# Substitutions in a minibinder against a Collimonas YscE family protein

The surface this binder covered was mostly helical: a strip of hydrophobic side chains bordered by glutamates and arginines. It belongs to a type III secretion system needle protein of the YscE family, from an unclassified Collimonas. The 94-residue minibinder lay against it with its first two helices.

Target sequence: MMKINDSVQESMMTPLAQSLMQDHQGILKDRYCHVFEALQIQASANLRQPMSGEECAVNQSALEIAEIAAQVITRFWDRCHVK

Starting binder: DALEEYLDGLEKLIKFIVLMFFDGAEIEISASEFKKLRDLLREFAEIIDDYDDDDDEEEIERRLRKLKRKIEELAEMAEEKYRKARERERRRRR

All structures and binding changes here were computed, and none was measured in the lab. Each variant was built on the current lead and compared with it.

## L37Y

Predicted affinity after L37Y stood level with that of the starting design, which remained the lead. On binder helix 2, leucine had rested against target I65, whereas the larger, more polar tyrosine only grazed it. Elsewhere, binder K15 picked up target M12.

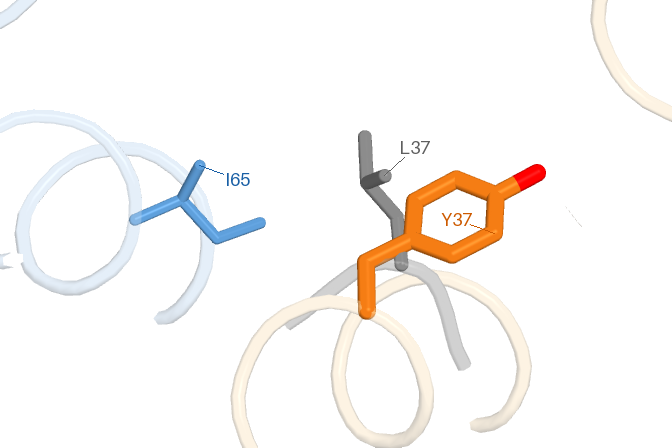
L37Y beside target I65, with the old side chain gray, the new one orange and target residues blue. Here and below, any dashes link polar atoms that lie close in one sampled model; the discussion ignores those that don't recur across predictions.

## L3A/E5A/L41K

With L3A/E5A/L41K, the binder ended up binding worse in the prediction and could not be placed reliably. Binder L3 had touched target F76, E5 had brushed target T14, and L41 had covered target I65 and I68. A charge against two isoleucines was a plausible liability, though trimming L3 may also have mattered.

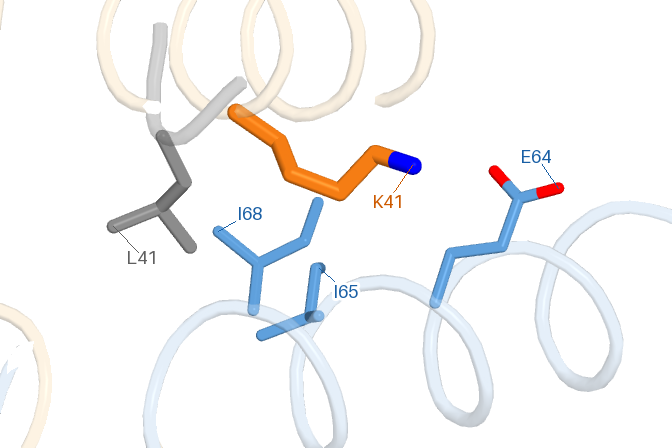
L41K near target E64, I65 and I68, with the variant superimposed on the earlier design's pose.

## D23T/K35R/E79R

Modelled binding strength for D23T/K35R/E79R seemed level with the current lead, so it was not kept. Binder positions 23 and 79 had no consistent target contact before or after, and R35 only skimmed target A57 and S61. The binder shifted, trading some contacts for others.

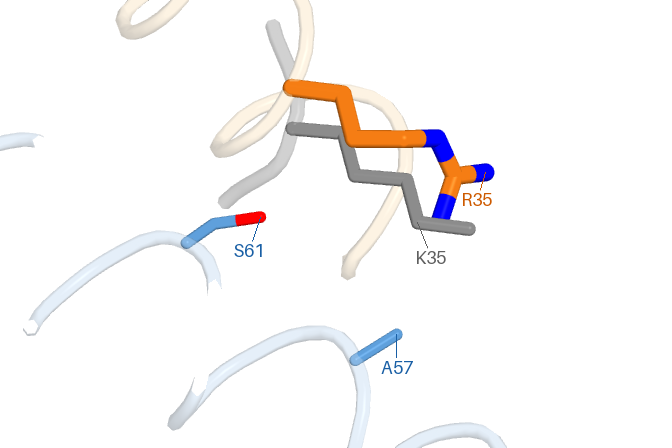
K35R with target A57 and S61.

## E11D/I14L/Y51Q

After E11D/I14L/Y51Q, computed affinity roughly matched the current lead, which stayed. The shorter binder D11 still touched target L16 but lost the hydrogen bonds to its backbone and to target Y32. Binder L14 kept target F36 and added A69, while Q51 hardly reached target R79. Gains and losses may have cancelled.

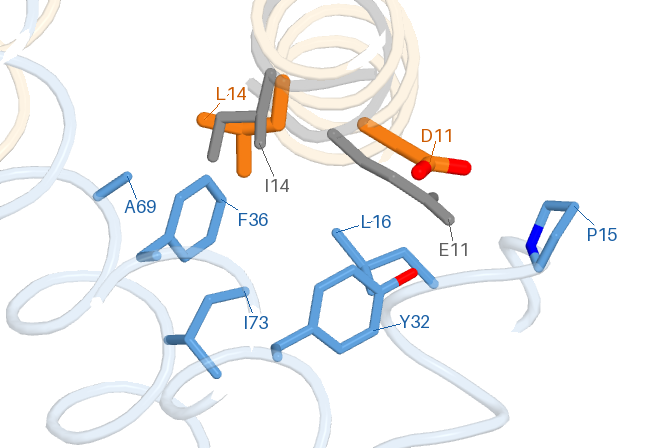
I14L and E11D among target P15, L16, Y32, F36, A69 and I73.

## D8L/R38I

As for D8L/R38I, the binder was predicted to bind worse, and no dependable pose emerged. Binder D8 had sat against target T14, while R38 had lain along target E64 and I65 and formed a salt bridge with E64. Isoleucine cannot pair with a carboxylate, but its effect was not separated from that of D8L.

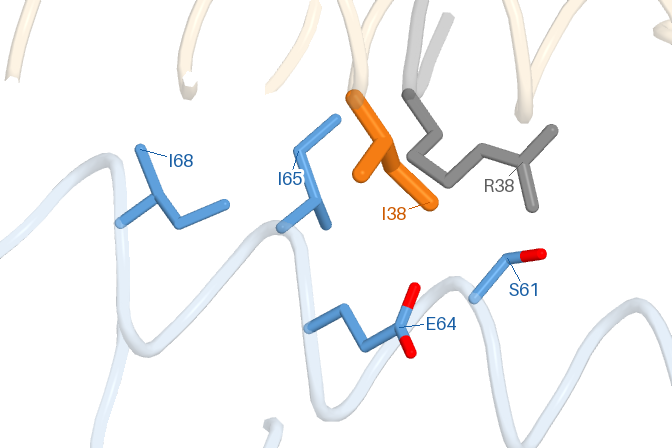
R38I near target S61, E64, I65 and I68.

## R38Y/L41P

Expected binding for R38Y/L41P was weaker than for the current lead, with the binder's placement uncertain. Tyrosine removed the charge facing target E64, and proline replaced the leucine over target I65 and I68. Proline lacks a backbone amide hydrogen, so it may also have distorted binder helix 2.

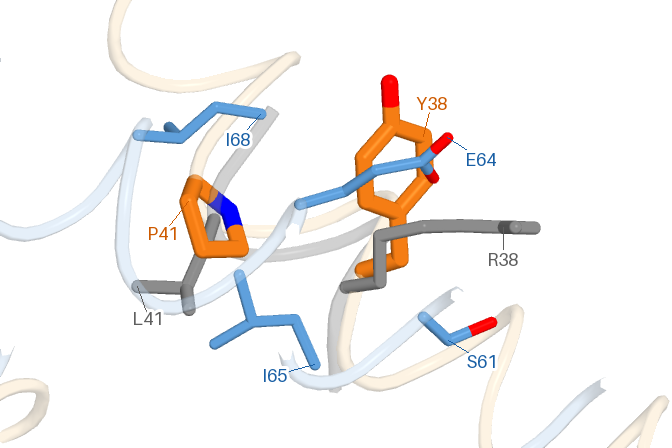
R38Y and L41P with target S61, E64, I65 and I68.

## F21M/F22N

Predicted affinity after F21M/F22N was about that of the current lead, and neither substitution was retained. Binder M21 preserved the contacts with target L39 and A62. N22 only brushed target L39, where phenylalanine had covered A38, L39 and Q42. The binder moved, bringing its Y6 onto target V72 and F76 and its I14 onto target Y32, which perhaps compensated.

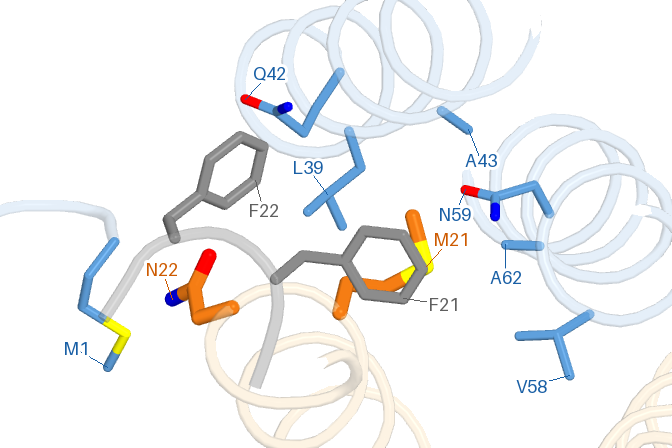
F21M and F22N amid target residues including L39, Q42 and A62.

## E5D/F22M

With E5D/F22M, the binder ended up binding about as well as before in the model, leaving the lead unchanged. Neither new side chain held a contact, and binder R38 slipped off target I65 as the pose changed. Again, the ring of binder F22 appeared dispensable.

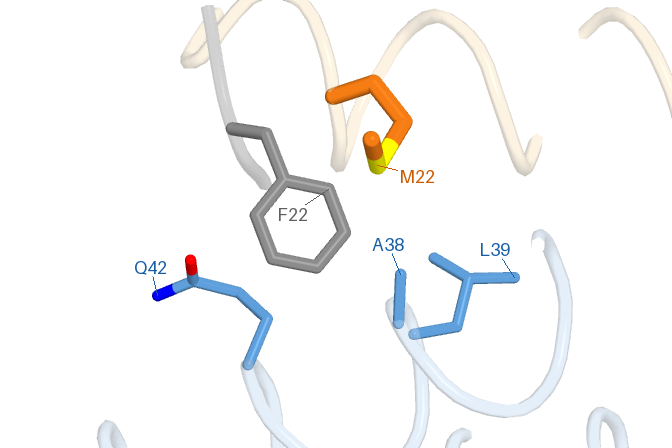
F22M beside target A38, L39 and Q42.

## L41A/A45L

Predicted binding strength for L41A/A45L was far higher than for the current lead, and this variant took its place. Binder A45 had scarcely reached target I68, whereas leucine settled against both I68 and Q71. One helical turn back, binder A41 kept target I68 but gave up I65.

The binder repositioned, with its Y6 gaining target F76 and its I14 gaining target I73. Binder A31 let go of target E54 and A57, and F22 left target A38. Moving bulk along the helix probably improved the fit, but neither substitution was tested alone.

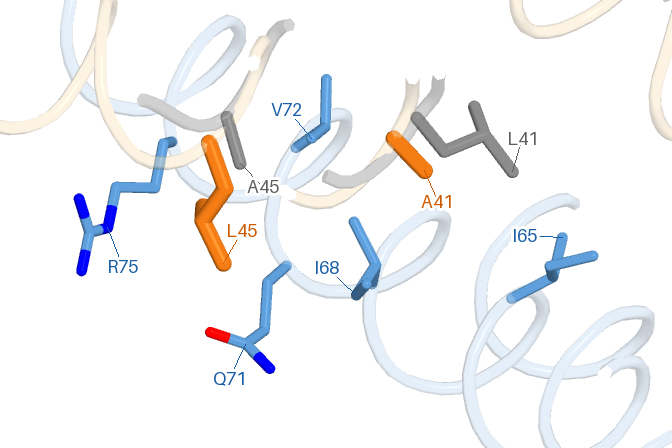
A45L and L41A facing target I65, I68, Q71, V72 and R75.

## I48L

Computed affinity after I48L stood below that of the current lead. Binder I48 had nestled against target V72 and R75. Leucine kept V72 but met R75 through a backbone hydrogen bond instead of packing, suggesting that isoleucine's branching suited this spot better.

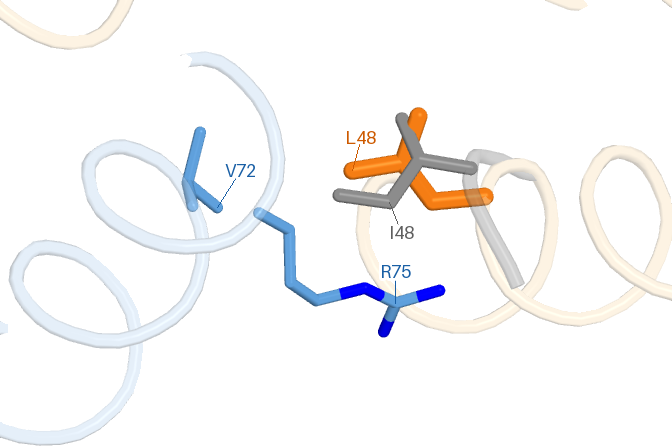
I48L with target V72 and R75.

## F44Y

As for F44Y, the binder was expected to bind worse. Either ring contacted target V72, but binder I14 lost target I73. The added hydroxyl may have been awkward to accommodate on this nonpolar patch.

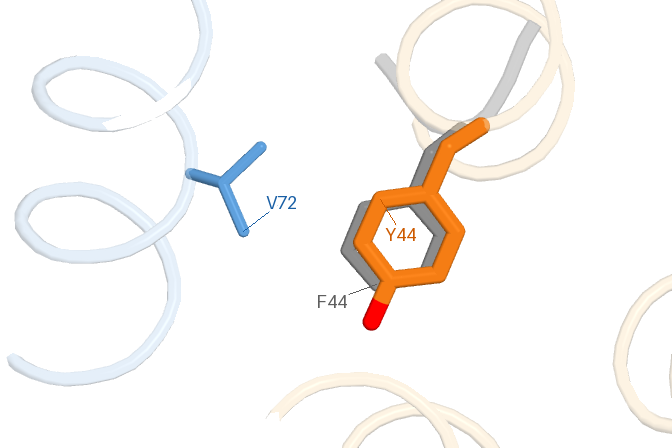
F44Y next to target V72.

## E28G/D49E/K84E

Modelled binding for E28G/D49E/K84E seemed stronger than for the current lead, and all three substitutions were carried forward. Binder E49, one methylene longer than aspartate, kept the salt bridge to target R75 and also lay against that side chain. Binder R42 gained target I68, L45 gained target V72, and L10 moved from target V72 to A17.

Binder positions 28, in a loop, and 84, in helix 3, made no lasting target contact. That made D49E the likeliest contributor, although it was not isolated.

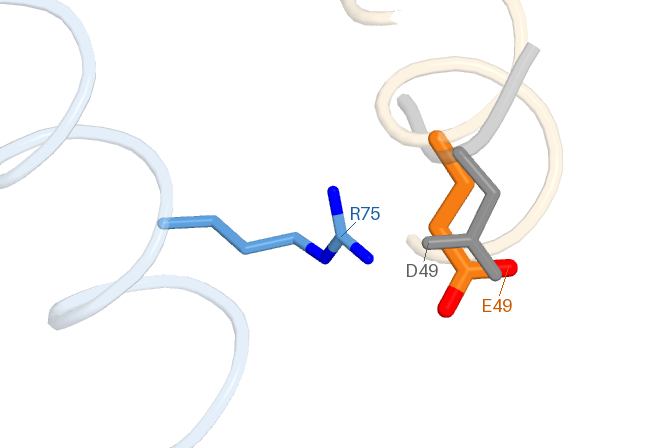
D49E beside target R75.

## R38K/L45F/E49W

Predicted affinity after R38K/L45F/E49W fell far below that of the current lead, with no trustworthy pose. Binder R38 had contacted target S61, E64 and I65, L45 had fitted against target I68, Q71 and V72, and E49 had paired with target R75. Two bulky rings may have crowded the interface while a salt bridge was lost, but the blame could not be apportioned.

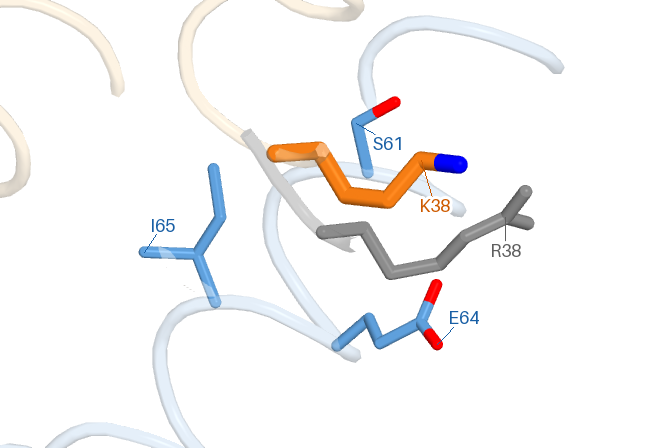
R38K near target S61, E64 and I65.

## L3I

With L3I, the binder came out binding worse in the prediction. In the current lead, binder L3 no longer held a target contact, and isoleucine merely grazed target R79. Binder L10 switched from target A17 back to V72. These small changes did not clearly explain the loss.

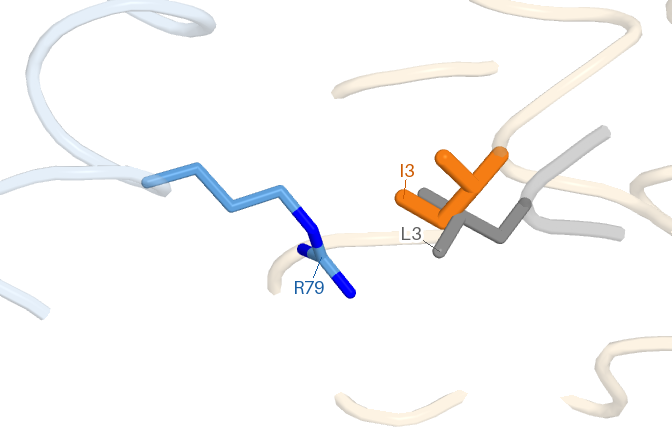
L3I with target R79.

## D52A

Computed binding strength for D52A was far lower than for the current lead. Binder D52 had formed salt bridges with target R75 and R79, and alanine engaged neither. The pose also changed: binder L10 exchanged target A17 and F76 for V72, E11 lost target P15, and F21 gained target A43. As a single substitution, this was good evidence that the carboxylate anchored this end of helix 2.

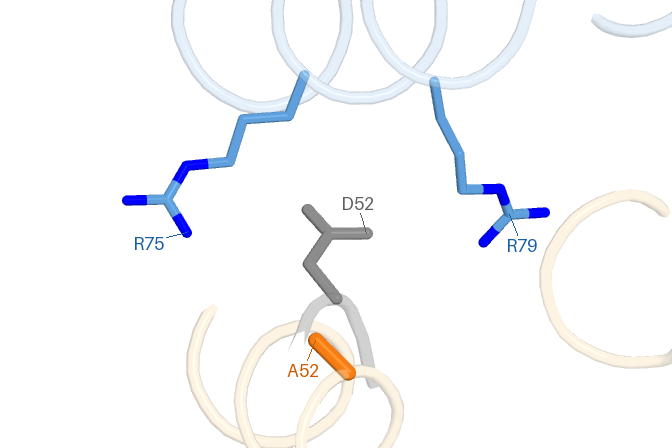
D52A facing target R75 and R79.

## F22N

Predicted affinity after F22N stood above that of the current lead, and the substitution was kept. Binder F22 had by now lost its hold on the target. Asparagine touched target I4 and hydrogen-bonded to its backbone, a natural role for an amide beside a loop. Binder A31 also regained its backbone hydrogen bond to target E54, while R38 lost target S61.

The same substitution had brought no predicted gain alongside F21M, so its value probably depended on the pose or on its neighbor.

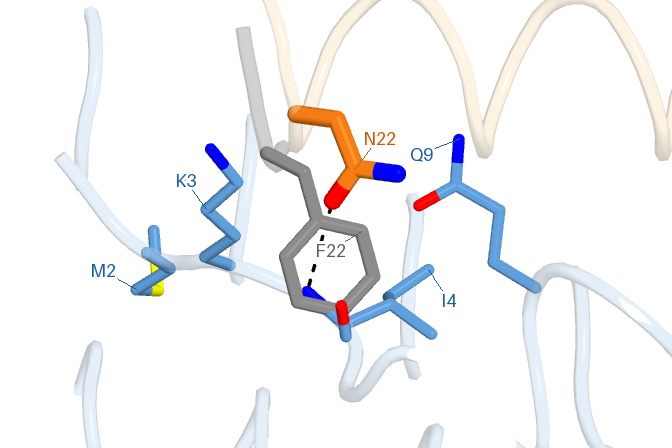
F22N with target M2, K3, I4 and Q9.

## The best design and what the target wanted

The best design carried F22N/E28G/L41A/A45L/D49E/K84E. It was predicted to bind far better than the start, with a confidently modelled interface.

Final binder: DALEEYLDGLEKLIKFIVLMFNDGAEIGISASEFKKLRDLAREFLEIIEDYDDDDDEEEIERRLRKLKRKIEELAEMAEEKYREARERERRRRR

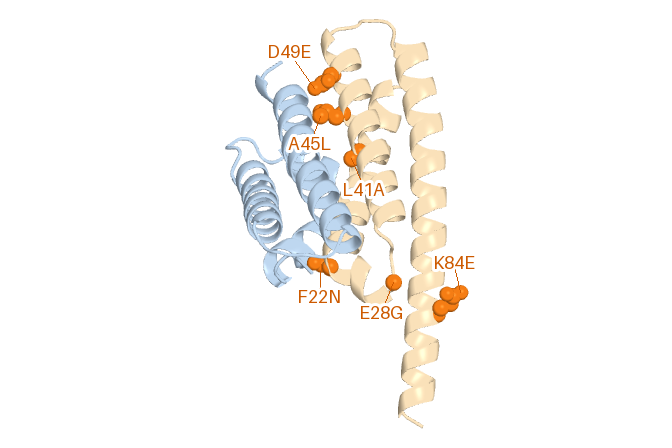
The final complex, with the target pale blue, the binder pale orange and side chains that differ from the start as orange spheres.

The predictions favored a hydrophobic center with closely matched shapes. On binder helix 2, L37, A41, F44, L45 and I48 followed target I65, I68 and V72, and a small residue at 41 paired with leucine at 45 beat the reverse arrangement. On helix 1, Y6, L7 and L10 gathered around target F76, I14 reached target L16 and I73, and F21 covered target L39 and A62.

Around that center, they favored complementary polar groups. Acids at binder 49 and especially 52 met the target's R75/R79 pair, binder R38 and R42 lay by target E64, and binder E11 and N22 hydrogen-bonded to the target backbone at L16 and I4, respectively.

They argued against removing the charge at binder 52, and against the seemingly mild L3I, F44Y and I48L. Combinations that replaced binder R38, put lysine or proline at 41, or put large aromatics at 45 and 49 were also disfavored, though those warnings applied to the combinations rather than to any one residue.